# Redesigning a nanobody against a DUF177 protein

The target was a DUF177 domain-containing protein from Nitratifractor sp.

Target sequence: MTVGFSKVKHTPTELNFSKGAVSIIGTLVKEGRDCAKMLSTFKADVDVICSRCGKEYLKHVEYPLELILSDGRYNNSDEIDVIEFFDGKIDITYISESEIASIQEDYNFCEDCALTEEVLEVEL

Starting nanobody, numbered sequentially along the chain: EVQLVESGGGLVQAGESLRLSCAASGSISTFQLMGWYRQPPGKQREGVAAIESHGVEYYAESVKGRFAISKANAKNTVYLQMNSLRPEDTAVYYCKVDTRTGSYWGQGTQVTVSS

The two are predicted to dock like this:
Amino acid sequence: MTVGFSKVKHTPTELNFSKGAVSIIGTLVKEGRDCAKMLSTFKADVDVICSRCGKEYLKHVEYPLELILSDGRYNNSDEIDVIEFFDGKIDITYISESEIASIQEDYNFCEDCALTEEVLEVEL
Amino acid sequence: EVQLVESGGGLVQAGESLRLSCAASGSISTFQLMGWYRQPPGKQREGVAAIESHGVEYYAESVKGRFAISKANAKNTVYLQMNSLRPEDTAVYYCKVDTRTGSYWGQGTQVTVSS
């Protein structure tokens, strides 16, 4: 799913992305000449590996996903959570895939491991 | 090094509420898992609740529906809201965090629930 930067208005435009168990629901609003602000909720079921026991499990996540989407290079070094696009389009599918990869690369804890006090520093 | 300071413990009657706080010396946005454990009198310490960096919450079965864990990243603080307290909730409550460099514990705060 892509949305052209030229189609984003200075009033909130609805964003409704769904692919399998992944959804991004919220708004896009144009900010300045070359940016859009995405204010959304990210929801997914993600296959992850427990960082303590190595079990594969399905993790349900739901959290705010708030990004600045730049049409071309973004020159404000004070901002984090910026994604630059260089073809005049916002690629929502790419954003969703990037978010899933970030969750999979993070530390994840299964229900059995999250409430144990065992010292699990055996894998340095 | 991470220093943790618990507060909010005390003596209450059954059915009352308490809110525990755990203030951290580091940014809690970098912590992998933050949680509460308790040691009842004469028993082994047990897990009560935990929260991941992305906000996924875990609860011991004995506290589900009564206790709520939360965090405030801006305050570097993890909370445990304890409602409908029972005498069996009497324990020393400990805050624990897991980071890339290790696990750190607070000093504990006493919670006593009288019948």

All structures and outcomes here were computed, and none was confirmed by experiment.

## Round 1: S29A

The S29A variant was predicted to bind about as well as the starting design, which remained the reference. Neither serine nor alanine at this CDR1 position kept steady contact with the target.

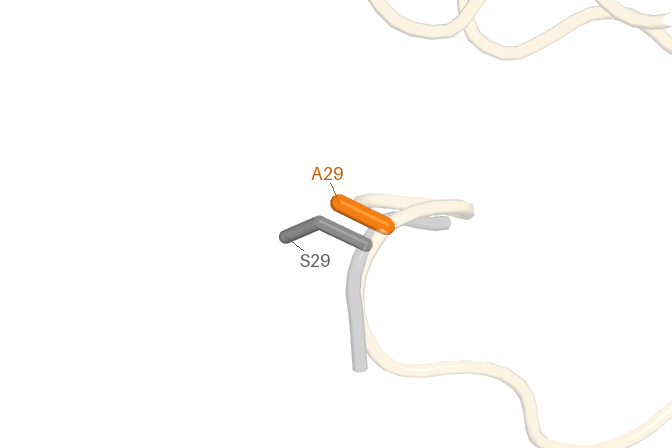
S29A, with no target residue near enough to draw; close-ups show old side chains in gray, new ones in orange and target residues in blue. Dashes in these pictures mark polar contacts in a single prediction; some don't hold up in repeat predictions, and the text doesn't count them.

## Round 2: I28L and D98E

Together, I28L and D98E left predicted binding as it was, and neither was kept. CDR1 position 28 made no lasting contact with either side chain. In CDR3, glutamate simply reproduced aspartate's salt bridge to target R52.

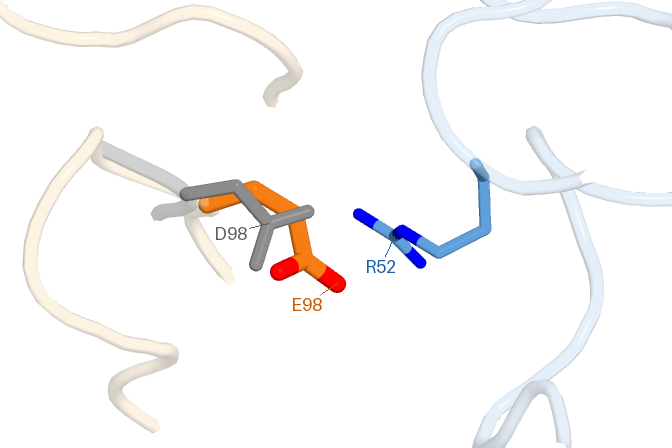
D98E beside target R52.

## Round 3: T30R, H54Y and G55L

With T30R, H54Y and G55L, the modelled interface bound far better, and this design became the reference. In CDR2, H54 had offered a hydrogen bond to target D106. Tyrosine kept that bond and also lay against target Y63, I103 and D106. L55 reached target Y63, which glycine had not, while R30 in CDR1 only grazed D106. Added nonpolar contact probably helped, though the round did not separate the three changes.

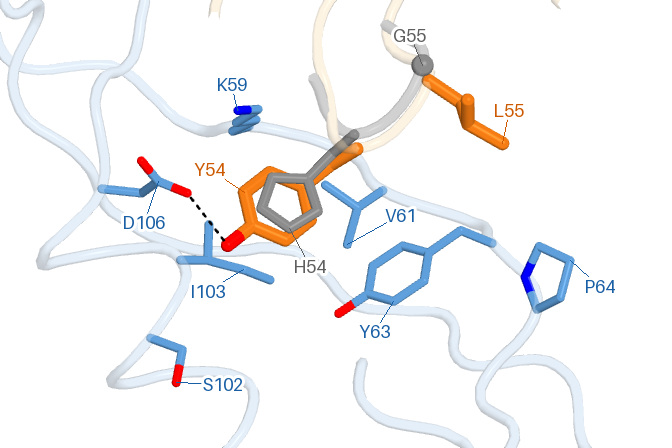
H54Y and G55L near target V61, Y63, I103 and D106.

## Round 4: Y54A and Y58L

Against the reference, the Y54A and Y58L variant was predicted to bind far more weakly, and it was dropped. It lost the ring at 54 along with CDR2's Y58, which had hydrogen-bonded to the backbone of target F109 and touched E111, A114 and L115. The variant could not be placed reliably on the target, so its contacts were unknown.

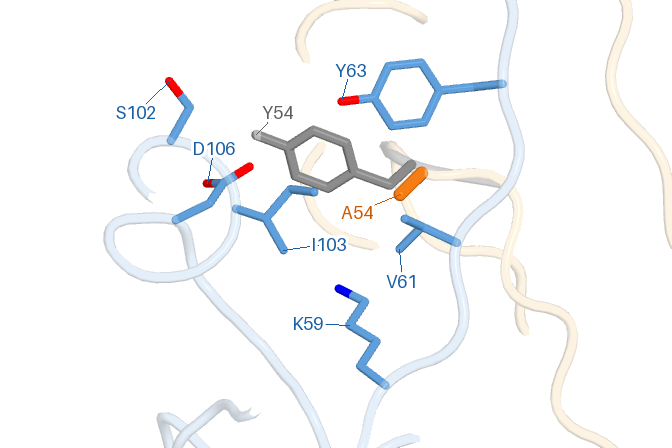
Y54A near target Y63, I103 and D106.

## Round 5: Y54M

Y54M made the nanobody's computed hold far looser and was discarded. No trustworthy binding arrangement emerged. Methionine is hydrophobic but has neither tyrosine's flat ring nor its hydroxyl, which suggested that nonpolar bulk alone was not enough beside target Y63, I103 and D106.

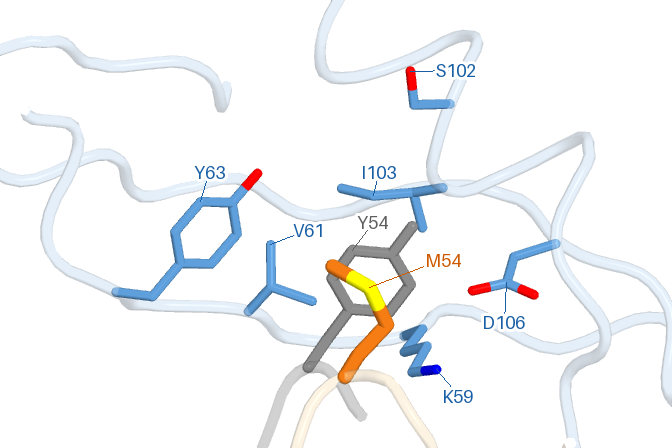
Y54M near target Y63, I103 and D106.

## Round 6: E52R

The E52R variant was expected to bind far worse and was set aside. The nanobody's E52, in CDR2, had formed a salt bridge with target K59. Arginine would bring a long, positive side chain toward that lysine, a plausible reason why the complex could no longer be modelled with confidence.

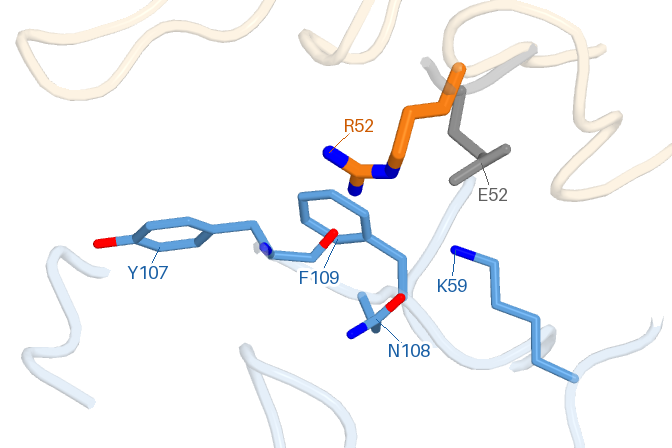
E52R laid onto the earlier design's pose, near target K59, Y107, N108 and F109.

## Round 7: Y54D

Y54D weakened predicted binding sharply, so tyrosine stayed. The nanobody's placement again became uncertain. Aspartate could probably not cover target Y63 and I103 as the ring had, and it would put a negative charge near target D106.

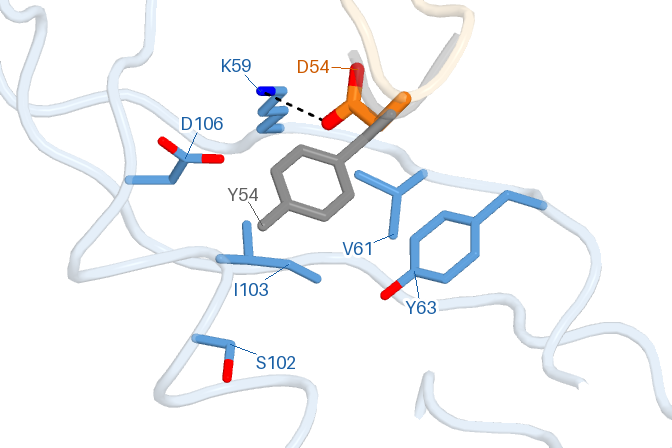
Y54D near target Y63, I103 and D106.

## Round 8: E52D

With E52D, the interface was predicted to bind better, and the variant became the reference. Both acids formed a salt bridge with target K59, so the contacts did not explain the gain. Aspartate, shorter by one methylene, may have held the charge in place with less flexibility.

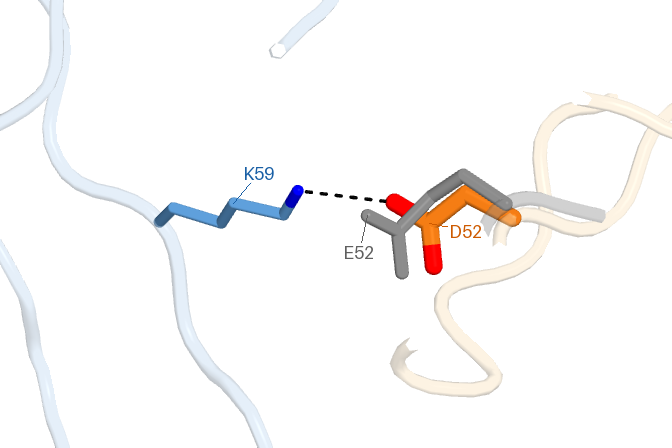
E52D beside target K59.

## Round 9: D98N

The D98N variant and the reference bound about the same in the model, and D98 was retained. By now this aspartate only brushed target R52, and asparagine made no persistent contact. The charge appeared to contribute little.

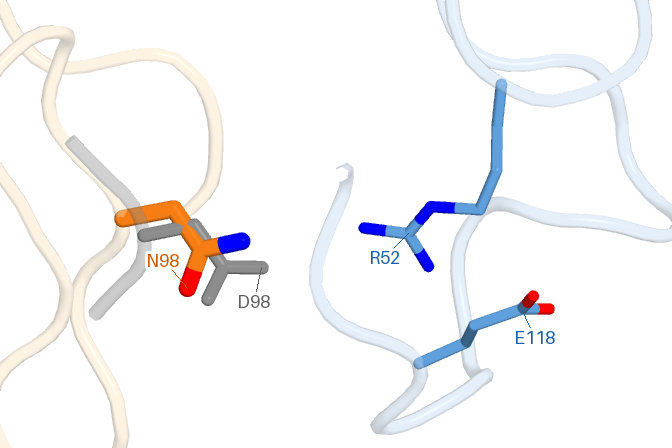
D98N near target R52 and E118.

## Round 10: D52Q and Y58F

D52Q with Y58F loosened the predicted hold, and the pair was rejected. Glutamine gave up the salt bridge to target K59, instead touching F109 and hydrogen-bonding to its backbone. F58 lost tyrosine's bond to that backbone but rested against target C110, E111, A114 and L115. The nanobody's Y54 also lost its bond to target D106. The missing charge was a plausible cause, though it was not isolated.

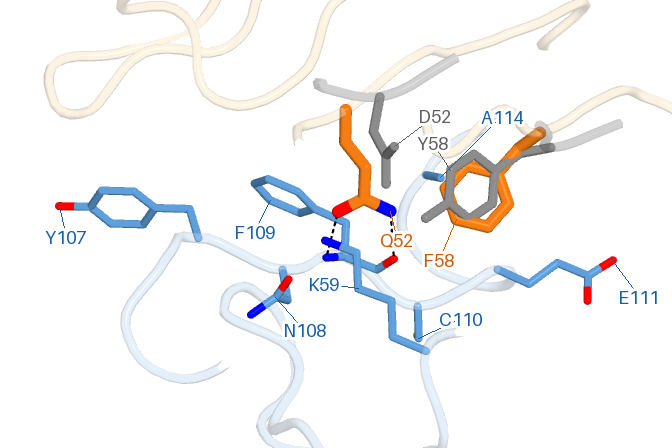
D52Q and Y58F near target K59, F109, C110, E111 and A114.

## Round 11: D52G and Y54K

The D52G and Y54K variant was predicted to bind worse and was not kept. Glycine lost the salt bridge to target K59. Lysine still touched target Y63 and I103 and paired with E99, but no longer bonded to D106. The new pairing apparently did not offset the losses, which could not be apportioned between the changes.

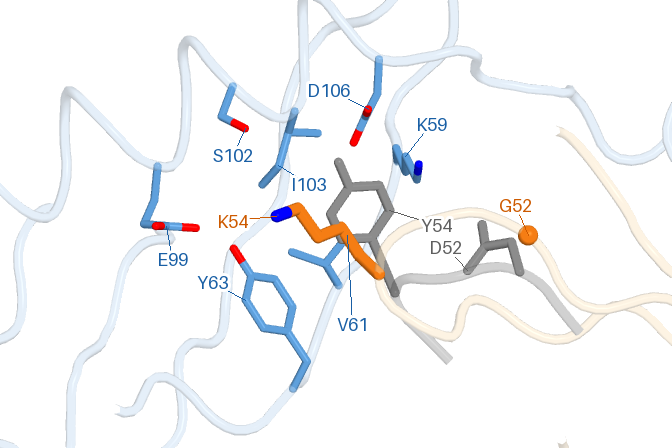
D52G and Y54K near target K59, Y63, E99, I103 and D106.

## Round 12: R100L

R100L left modelled binding unchanged, and the reference stood. Both side chains at this CDR3 position leaned against target Y107, suggesting that the contact needed only a stretch of hydrocarbon, with or without a charge.

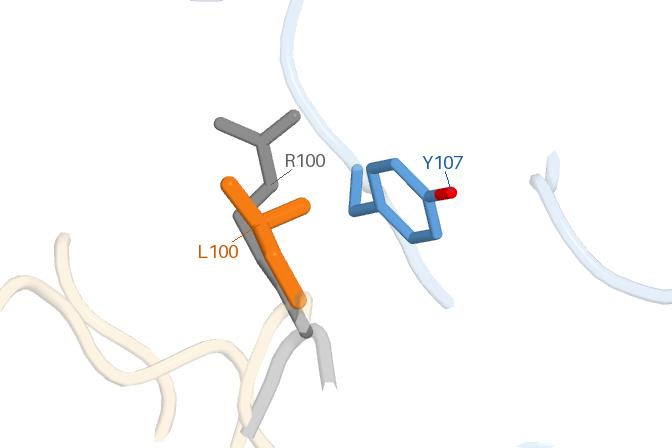
R100L beside target Y107.

## Round 13: Y58V

With Y58V, the interface was predicted to bind no differently, and the change was not adopted. Valine lost the hydrogen bond to the backbone of target F109 but still met E111, A114 and L115. Both that bond and the aromatic ring therefore seemed dispensable.

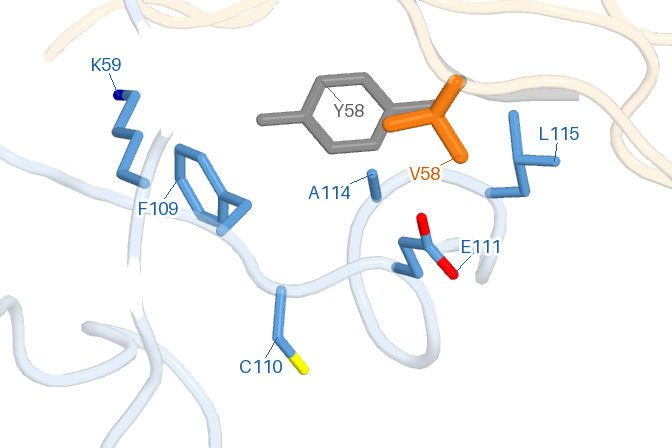
Y58V near target F109, E111, A114 and L115.

## Round 14: D98E

The D98E variant matched the reference in predicted binding and was not carried forward. The longer acid turned a marginal contact with target R52 into a salt bridge. A charge pair can add little when water competes for both partners, as may have happened here.

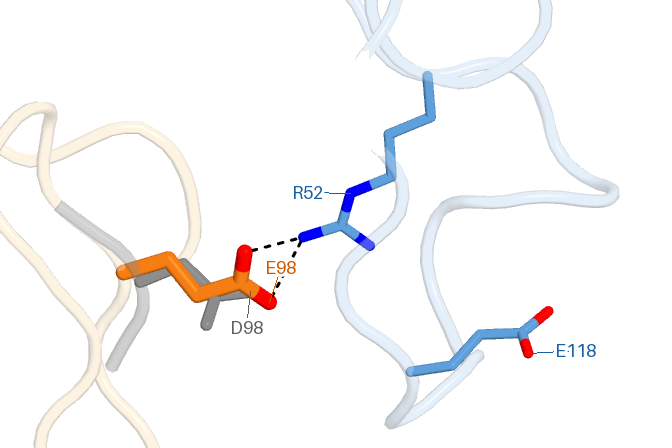
D98E near target R52 and E118.

## Round 15: K96R

K96R made the computed hold neither tighter nor looser, so lysine stayed. In CDR3, K96 had skimmed target T116, E117 and E118. Arginine settled against E117 and hydrogen-bonded to its backbone, but also came close to the positive target R52. Attraction and repulsion may have cancelled.

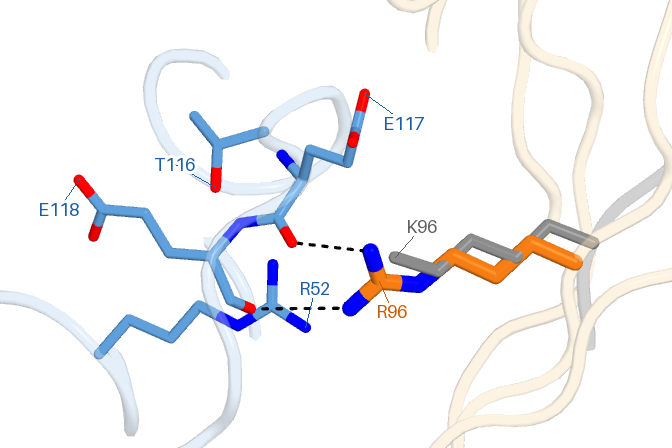
K96R near target R52, T116, E117 and E118.

## Round 16: A50W

The A50W variant was predicted to bind far worse and was discarded. This CDR2 alanine had lightly touched target A114 and L115. Tryptophan pressed against target F109 and A114, and the nanobody shifted: its Q32, L33 and Y37 lost contact with target F109, A114 and L115, respectively. New salt bridges formed elsewhere, but the ring was probably too large for the original fit.

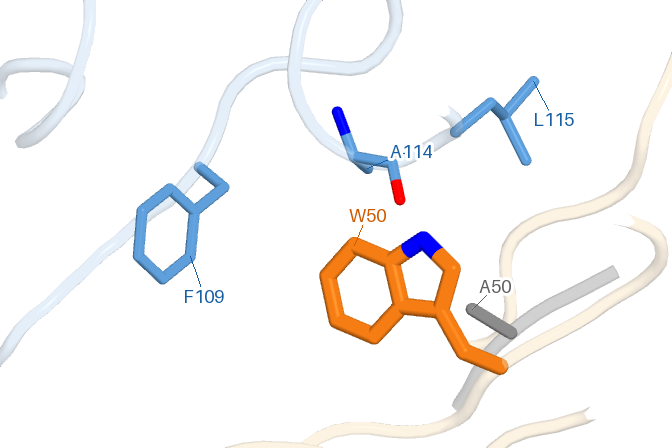
A50W near target F109, A114 and L115.

## Round 17: Q32I and Y58F

Q32I with Y58F strengthened predicted binding, giving a new reference. In CDR1, isoleucine touched target Y107 and F109 as glutamine had, but offered those rings a wholly nonpolar surface. F58 gave up the hydrogen bond to the F109 backbone while staying against target E111, A114 and L115, and the nanobody's L55 regained contact with target Y63. A better hydrophobic match was plausible, but neither change was tested alone.

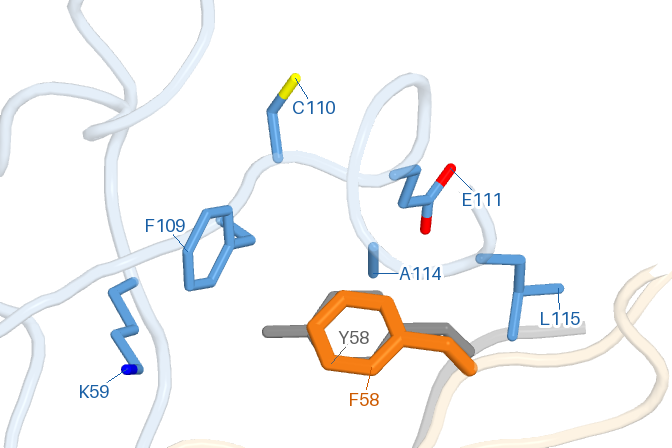
Y58F near target F109, E111, A114 and L115.

## Round 18: I32L and V56I

With I32L and V56I, the modelled interface bound worse, and the reference was kept. Leucine still met target Y107 and F109. In CDR2, V56 had rested against target K59, whereas isoleucine only skimmed K59, H60 and V61. The nanobody's L55 also lost touch with target Y63. Side-chain shape seemed to matter, although either change could have been responsible.

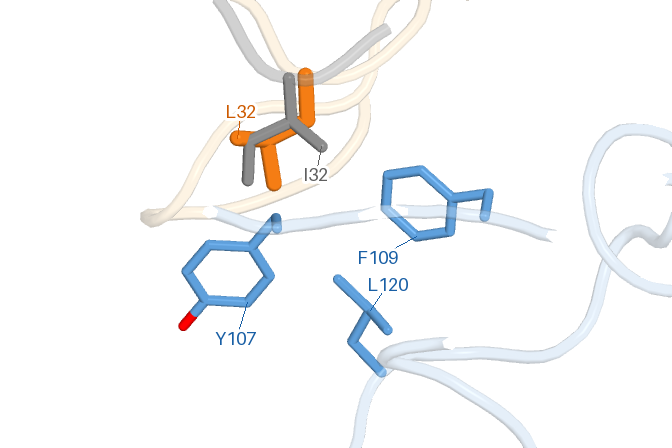
I32L near target Y107, F109 and L120.

## What the predictions favored

The best design came from round 17 and was predicted to bind far better than the start, with a confidently modelled interface. It carried T30R, Q32I, E52D, H54Y, G55L and Y58F.

Final nanobody: EVQLVESGGGLVQAGESLRLSCAASGSISRFILMGWYRQPPGKQREGVAAIDSYLVEFYAESVKGRFAISKANAKNTVYLQMNSLRPEDTAVYYCKVDTRTGSYWGQGTQVTVSS

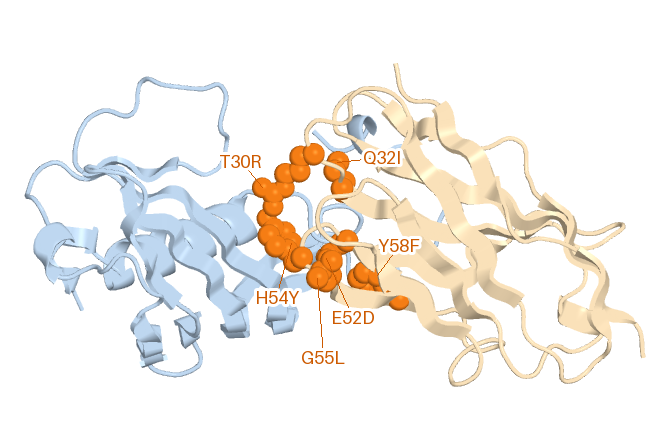
The final complex, with the target in pale blue, the nanobody in pale orange and side chains differing from the start as orange spheres.

The clearest preferences lay in CDR2. The predictions favored tyrosine at nanobody position 54, covering target V61, Y63 and I103 while hydrogen-bonding to D106, and an acid at 52, preferably aspartate, to pair with target K59.

Around these, the best design set nonpolar side chains against the target: I32 at Y107 and F109, L55 at Y63, V56 at K59, and F58 at E111, A114 and L115. Position 58 also tolerated valine. The nanobody's L33 touched target F109 and A114, while framework residues Y37, R45 and W105 gathered around target L115 to E117, though none of those four was varied. The substitutions tried at nanobody positions 28, 29, 96, 98 and 100 made little difference.

The predictions argued against replacing the ring at 54, removing or reversing the charge at 52, and crowding position 50, where a small side chain appeared to let the nanobody sit close to target A114 and L115.